User: The target is the nicotinamidase of Gracilibacillus boraciitolerans, and the binder is a nanobody, with both chains numbered sequentially.

Target sequence: MMKKTAVLVIDMINNFNFYEGDLLLHNTKEILSNVVKLKKYAKEHQFPIIYINDHYDTWDTNYKQIAQTCSSEKNEEVIAQGIPEKEDYFIMKPQMSGFFRTPLRSLLEHLEIEHLILTGIAGNICVLFTANDAHMRGYTIHVPPENCIASNTDRHNKEALKLMSEVFKADTEAI

Starting nanobody: QVQLVESGGGLVQPGRSLRLSCAASGYTFGLILMAWYRQAPGKQRELVASIFLFGTTEYADSVKGRFTISRDNGKNTVYLQMNSLKPEDTAVYYCNVQNDDYWGQGTQVTVSS

Predicted complex (target, then binder):
């Protein structure tokens, strides 16, 4: 029997205006088709999809102003994958972890979730620290590897996946 | 006063084409996302295609390769070119901006022999 599962989509609304942002943008574009497949998989299994995103100083309760603030010609394909559908959930986060000072834990308890599939960016930053907080709270974790998460470099991504697998006991097999 | 005015629907035979348009006015925010939805009788409204300000598009699987969404940013107008129409494309088509809860009257597309 499959555990009650949710998919977390992390920081796909991103302006990439930071040191090495163009590297992350390139690598994020390379995973977009797999992010799309994962969201379809979630819908087919009726897994809730929860988008978790930095606020970019908007402090808005929904994605619209964040998306408007972040959008440009270079990143529009990525941002499109961070837009929740009507039935999806959206949570703003103030720091790296999706759990830190957010209602994520309360939402997951309300939905009776036991297992989390993580996708998004950056694999070695927000995804990693969200995985750590999930592990510490008793969730089991699946972090698809290069198929569904991206980091500034392939090396950083692989290092993050290794830590999540070995330390957080995350399943890192492709879906 | 926000307005969404859909047009271009009609009755056509299978295999033919239609071009829908929708003019958006009265919005006080930027229109970074515009979309077409459709609703057949007894079914839920479903996304058909969407287009972002700089041209990024998404399509429902059922229309990929047959439909093309485009926009004219100077006119705040979104278009849907529908080729190779099938009876299952029969629906009222609605445009939408920014996933807002406002909807116009839509335009009826009927594909029938």
């Amino acid at each position: 029997m499959m555990k009650k599962t949710a998919v977390l989509v992390i920081d796909m609304i991103n302006n990439f205006n930071f040191y090495e942002g163009d590297l992350l943008l390139h690598n994020t574009k390379e995973i977009l088709s797999n992010v799309v497949k994962l969201k379809k998989y979630a819908k087919e299994h009726q897994f809730p999809i929860i988008y978790i995103n930095d606020h970019y100083d908007t402090w808005d309760t929904n994605y619209k102003q964040i998306a408007q603030t972040c959008s440009s010609e270079k990143n529009e394909e990525v941002i499109a994958q961070g837009i929740p559908e009507k039935e999806d959930y959206f949570i703003m986060k103030p720091q790296m972890s999706g759990f830190f000072r957010t209602p994520l834990r309360s939402l997951l308890e309300h939905l009776e979730i036991e297992h989390l599939i993580l996708t998004g960016i950056a694999g070695n930053i927000c995804v990693l620290f969200t995985a750590n907080d999930a592990h510490m709270r008793g969730y089991t974790i699946h972090v698809p590897p290069e198929n569904c998460i991206a980091s500034n470099t392939d090396r950083h991504n692989k290092e993050a996946l290794k830590l999540m697998s070995e330390v957080f006991k995350a399943d890192t097999e492709a879906i | 006063q926000v307005q969404l005015v859909e047009s271009g629907g009609g009755l056509v035979q299978p295999g033919r084409s239609l071009r829908l348009s929708c003019a958006a006015s009265g919005y006080t925010f930027g229109l970074i996302l515009m979309a077409w939805y459709r609703q057949a009788p007894g079914k839920q409204r479903e996304l058909v295609a969407s287009i972002f300000l700089f041209g990024t598009t998404e399509y429902a699987d059922s229309v990929k390769g047959r439909f093309t969404i485009s926009r004219d940013n100077g006119k705040n107008t979104v278009y849907l070119q529908m080729n190779s129409l099938k009876p299952e494309d029969t629906a009222v088509y609605y445009c939408n901006v920014q996933n807002d809860d406002y909807w116009g009257q839509g335009t009826q597309v009927t594909v029938s022999s």

Where is the site?

Expert: It lies mainly between target residues Tyr63 and Ile83, across helical segments and adjoining loops. All structures and changes in binding described here are computed, with none measured.

User: What does round 1 give, with the replacement N99F in the nanobody's CDR3?

Expert: Predicted binding is reduced. Asn99 hydrogen-bonds to the target's Tyr63 and rests against it. Phenylalanine cannot make that side-chain bond, which may matter in this setting, but the variant has no reliable modelled placement.

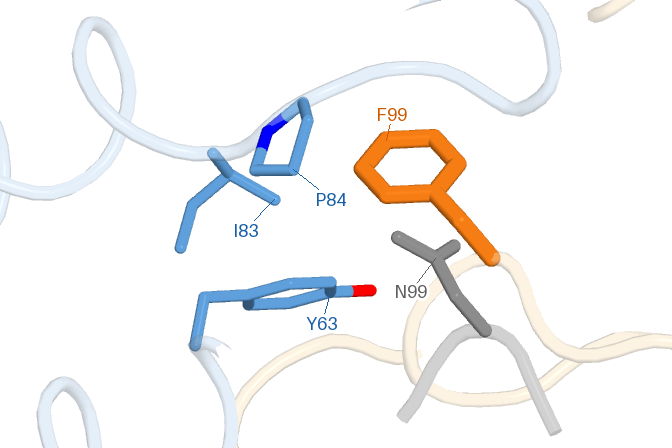
Close-up of N99F near target Tyr63, Ile83 and Pro84, with the old side chain gray, the new one orange and target residues blue. Throughout, dashed lines are the polar contacts of just the one model drawn; the discussion ignores those that don't recur across predictions.

User: Round 2 pairs F54L in CDR2 with Q98E in CDR3.

Expert: The pair is predicted to diminish binding. Phe54 lies against the target's Ser72, Glu73 and Glu76, while Gln98 makes backbone hydrogen bonds with its Tyr63 and Lys64. The new contacts are uncertain, and neither replacement can be blamed individually.

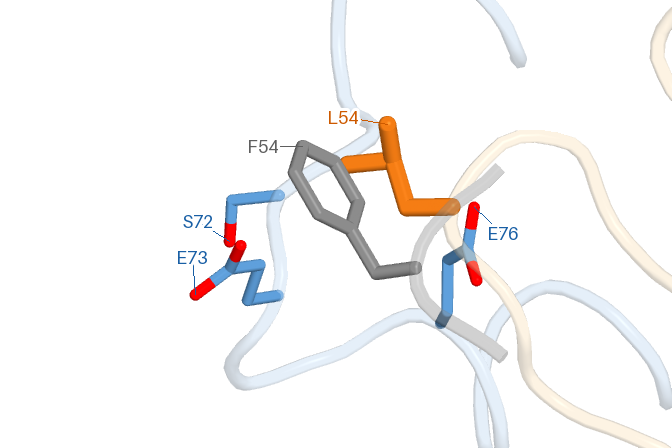
F54L beside target Ser72, Glu73 and Glu76.

User: And F52W with T56R, both in CDR2, in round 3?

Expert: Predicted binding is weaker. Phe52 touches the target's Glu76, Ala80 and Ile83, and Thr56 hydrogen-bonds to Glu76. Both new side chains are larger, so crowding is possible, but no dependable pose shows whether either is responsible.

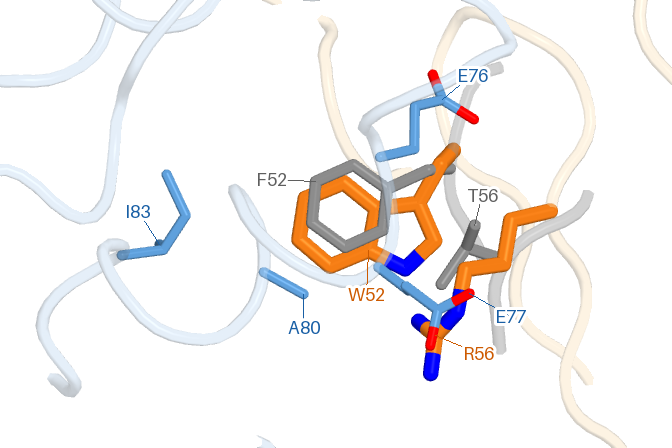
F52W and T56R with target Glu76, Glu77, Ala80 and Ile83.

User: Round 4 combines G30K in CDR1 with T56I.

Expert: Predicted binding is essentially unchanged, so the starting sequence remains the working design. Lys30 leans on the target's Gln68, which glycine only grazes. Ile56 keeps the backbone bond to Glu76 and the packing on Glu76 and Glu77, but lacks threonine's hydrogen-bonding hydroxyl. The binder's Glu58 also loses its bond to target Gln81. Gains and losses may cancel.

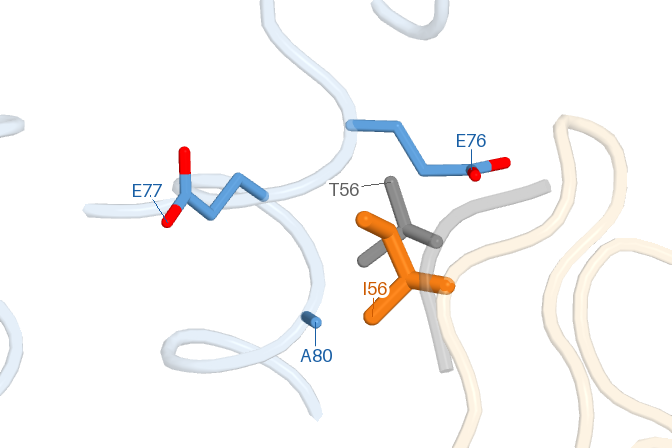
T56I next to target Glu76, Glu77 and Ala80.

User: What about round 5, I32W in CDR1 plus F54K?

Expert: It scores below the working design in the prediction. Ile32 sits against the target's Ala67 and Gln68, where tryptophan may be too bulky, and lysine removes the ring at binder position 54. Without a trustworthy pose, both explanations are tentative.

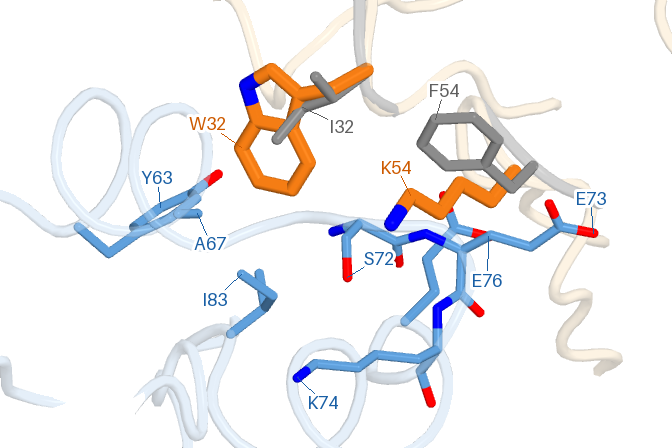
F54K and I32W laid onto the earlier design's pose, near target Ala67, Ser72, Glu73 and Glu76.

User: Round 6 brings I32L and, in CDR3, D100N.

Expert: Predicted binding stays about level, and neither is kept. Leu32 touches the target's Ala67 but no longer Gln68. Asp100 brushes target Lys64, whereas neutral Asn100 has no lasting contact. The binder's Gln98 also loses its backbone bond to Tyr63.

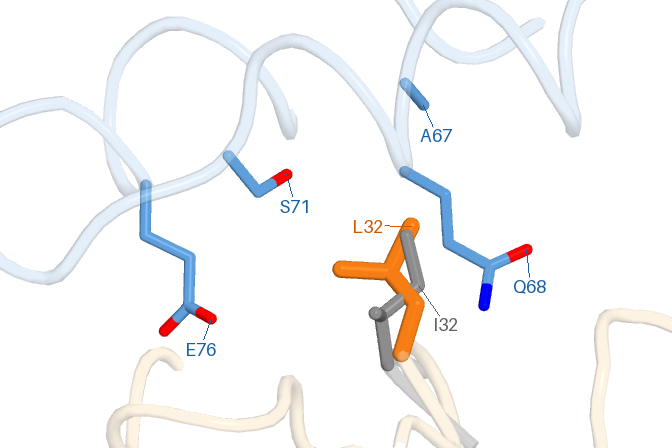
I32L among target Ala67, Gln68, Ser71 and Glu76.

User: How do G55E in CDR2 and N99Y fare in round 7?

Expert: Together they are predicted to diminish binding, and the complex is poorly defined. Gly55 makes a backbone hydrogen bond with the target's Glu76, so a glutamate here could be repelled or strain the loop. Tyr99 also replaces the asparagine bonded to Tyr63, leaving the cause open.

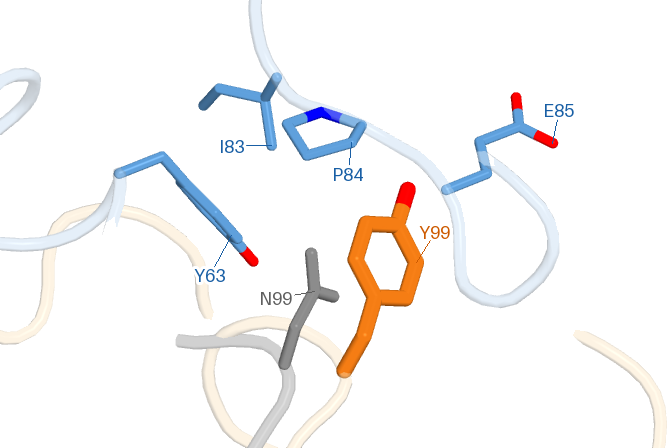
N99Y near target Tyr63, Ile83, Pro84 and Glu85.

User: Round 8 is I32L alone.

Expert: Predicted binding is improved, and this becomes the working design. Leu32 keeps isoleucine's contacts with the target's Ala67 and Gln68 and also reaches Ser71, perhaps because it branches farther from the backbone. In CDR3, Gln98 trades its backbone bond to Tyr63 for a hydrogen bond to Gln68, and Asn99 gains a backbone bond to Lys64. By inference, D100N offsets this benefit in round 6.

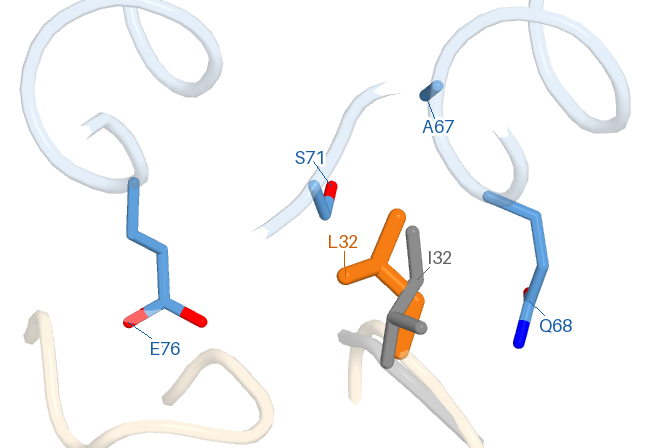
I32L with target Ala67, Gln68, Ser71 and Glu76.

User: What follows from F54N in round 9?

Expert: Predicted binding is much weaker, with no settled pose. This replacement isolates binder position 54, and suggests that a small polar amide cannot stand in for a broad ring across the target's Ser72, Glu73 and Glu76.

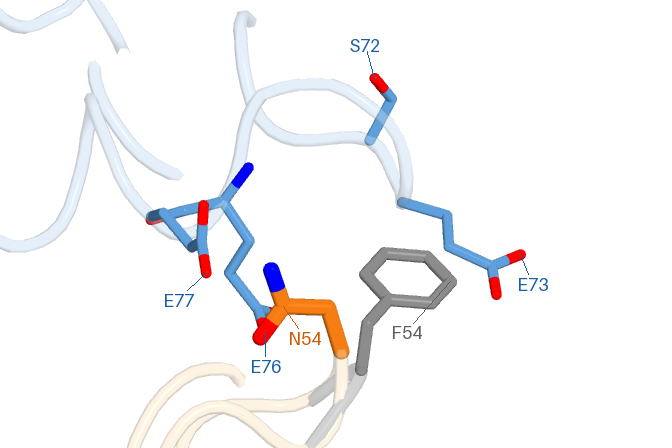
F54N laid onto the earlier design's pose, beside target Ser72, Glu73, Glu76 and Glu77.

User: Round 10 makes F29V and L32V in CDR1.

Expert: Predicted binding is sharply reduced. Phe29 only skims the target's Gln68, while Leu32 spans Ala67, Gln68 and Ser71. Valine may be too short for that span, though the variant cannot be placed reliably and Val29 could contribute.

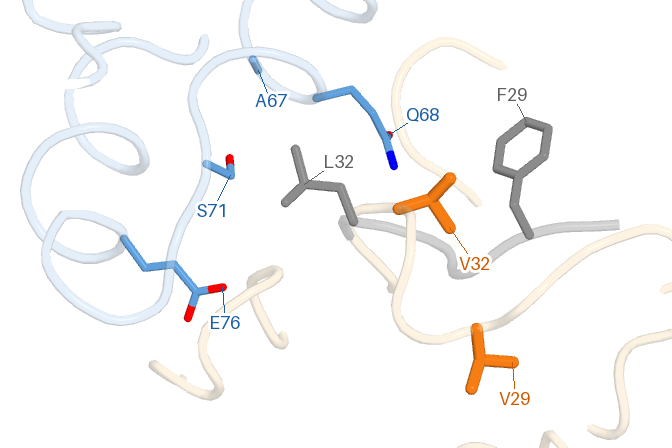
L32V and F29V laid onto the earlier design's pose, near target Ala67, Gln68 and Ser71.

User: And F54R in round 11?

Expert: It scores below the working design for predicted binding. Arg54 retains the packing on the target's Ser72, Glu73 and Glu76 and the backbone bond to Glu76, even adding a hydrogen bond to Ser71. The contacts don't explain the loss; a rigid ring may suit this surface better than a flexible cation, despite the nearby glutamates.

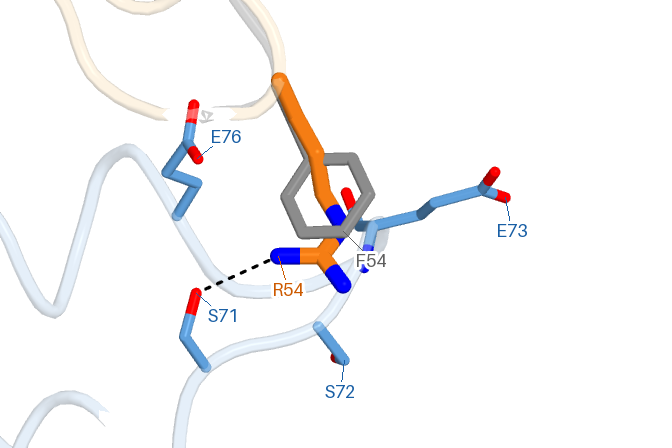
F54R against target Ser71, Ser72, Glu73 and Glu76.

User: Round 12 tries F54Y.

Expert: This is predicted to boost binding, and Tyr54 joins the working design. It meets the target's Ser72, Glu73 and Glu76 just as phenylalanine does. Its hydroxyl may suit these polar surroundings, but no new bond accounts for the gain.

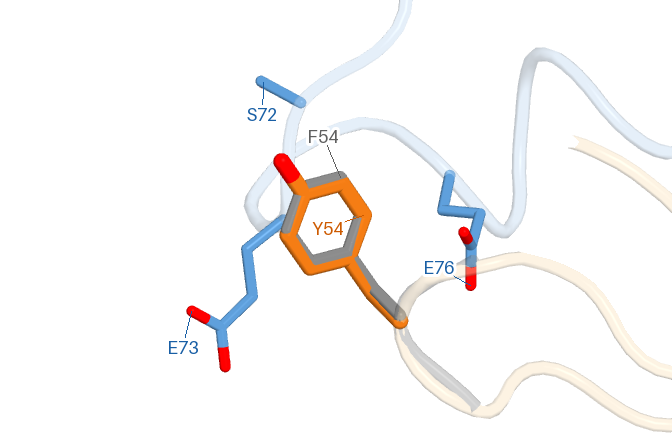
F54Y against target Ser72, Glu73 and Glu76.

User: What happens with Y54I and G55L in round 13?

Expert: Predicted binding is far weaker, and no clear pose emerges. Both binder residues make backbone bonds with the target's Glu76 beforehand. Losing the ring, adding bulk in place of glycine, or both could disturb that arrangement.

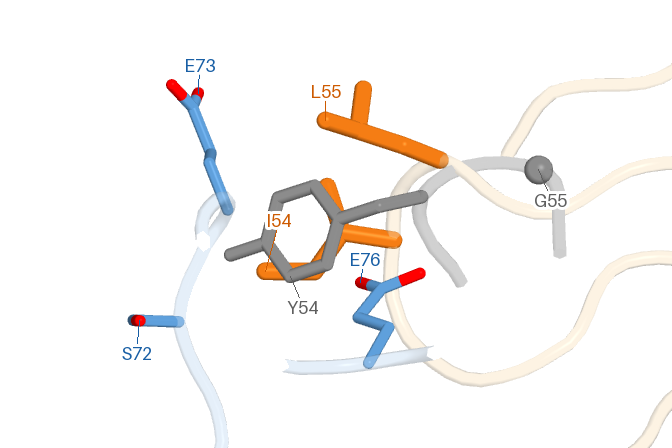
Y54I and G55L near target Ser72, Glu73 and Glu76.

User: Round 14 combines F29K and L31I in CDR1.

Expert: Predicted binding is stronger, and both are carried forward. Neither position holds a persistent target contact before or after, so the contacts offer no explanation. An indirect effect on loop shape is conceivable.

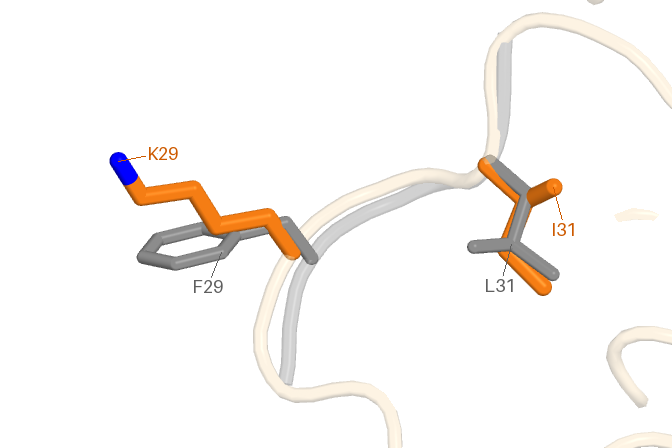
F29K and L31I, with no target residue close enough to be drawn.

User: Round 15 puts F52W together with N99F.

Expert: Predicted binding is improved, and both enter the working design. Trp52 keeps the target's Glu76, Ala80 and Ile83 and adds Ile79. Phe99 gives up asparagine's hydrogen bonds to lie against Tyr63, Lys64 and Ile83, so both rings cover nonpolar surface around Ile83. The binder's Asp101 gains a salt bridge to Lys64 and Leu32 picks up Ser71 again, while Gln98 loses its backbone bond to Lys64.

Both replacements appear in losing variants, in rounds 1 and 3. Their value probably depends on their partners or the intervening changes, and neither earns sole credit.

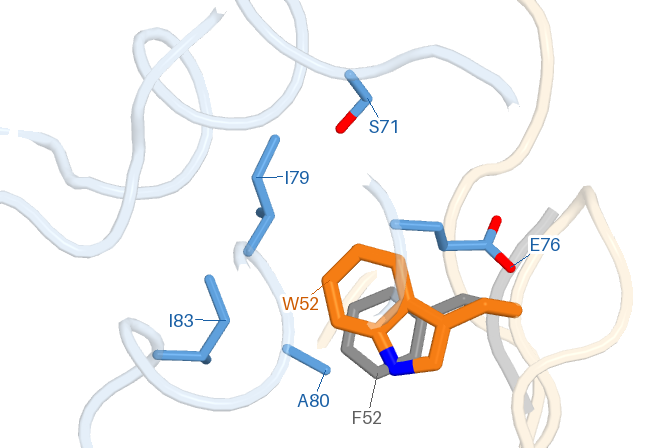
F52W with target Ser71, Glu76, Ile79, Ala80 and Ile83.

User: Which design is best overall?

Expert: The one carrying F29K, L31I, I32L, F52W, F54Y and N99F. Its predicted binding is far stronger than the starting nanobody's, with moderate confidence in the interface.

Final sequence: QVQLVESGGGLVQPGRSLRLSCAASGYTKGILLMAWYRQAPGKQRELVASIWLYGTTEYADSVKGRFTISRDNGKNTVYLQMNSLKPEDTAVYYCNVQFDDYWGQGTQVTVSS

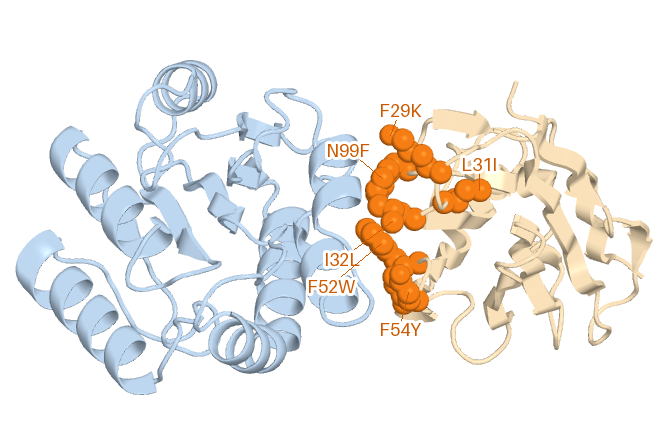
The whole final complex, with the target pale blue, the binder pale orange and side chains that differ from the start as orange spheres.

User: What does this target want from a binder?

Expert: The predictions favor an aromatic ring at binder position 54, preferably tyrosine, over the target's Ser72, Glu73 and Glu76, and leucine at binder position 32 against Ala67, Gln68 and Ser71. In the improved background, they favor Trp52 and Phe99 together around target Ile83.

Polar contacts complete the modelled interface. The binder's backbone from Leu53 to Thr56 hydrogen-bonds to target Glu76, Gly30 and Gln98 bond to Gln68, and Asp100 and Asp101 form salt bridges with Lys64.

The predictions most clearly disfavor losing the ring at position 54. On evidence from paired replacements only, they also argue against valine or tryptophan at 32, replacing Gly55, arginine at 56, glutamate at 98 and neutralizing Asp100.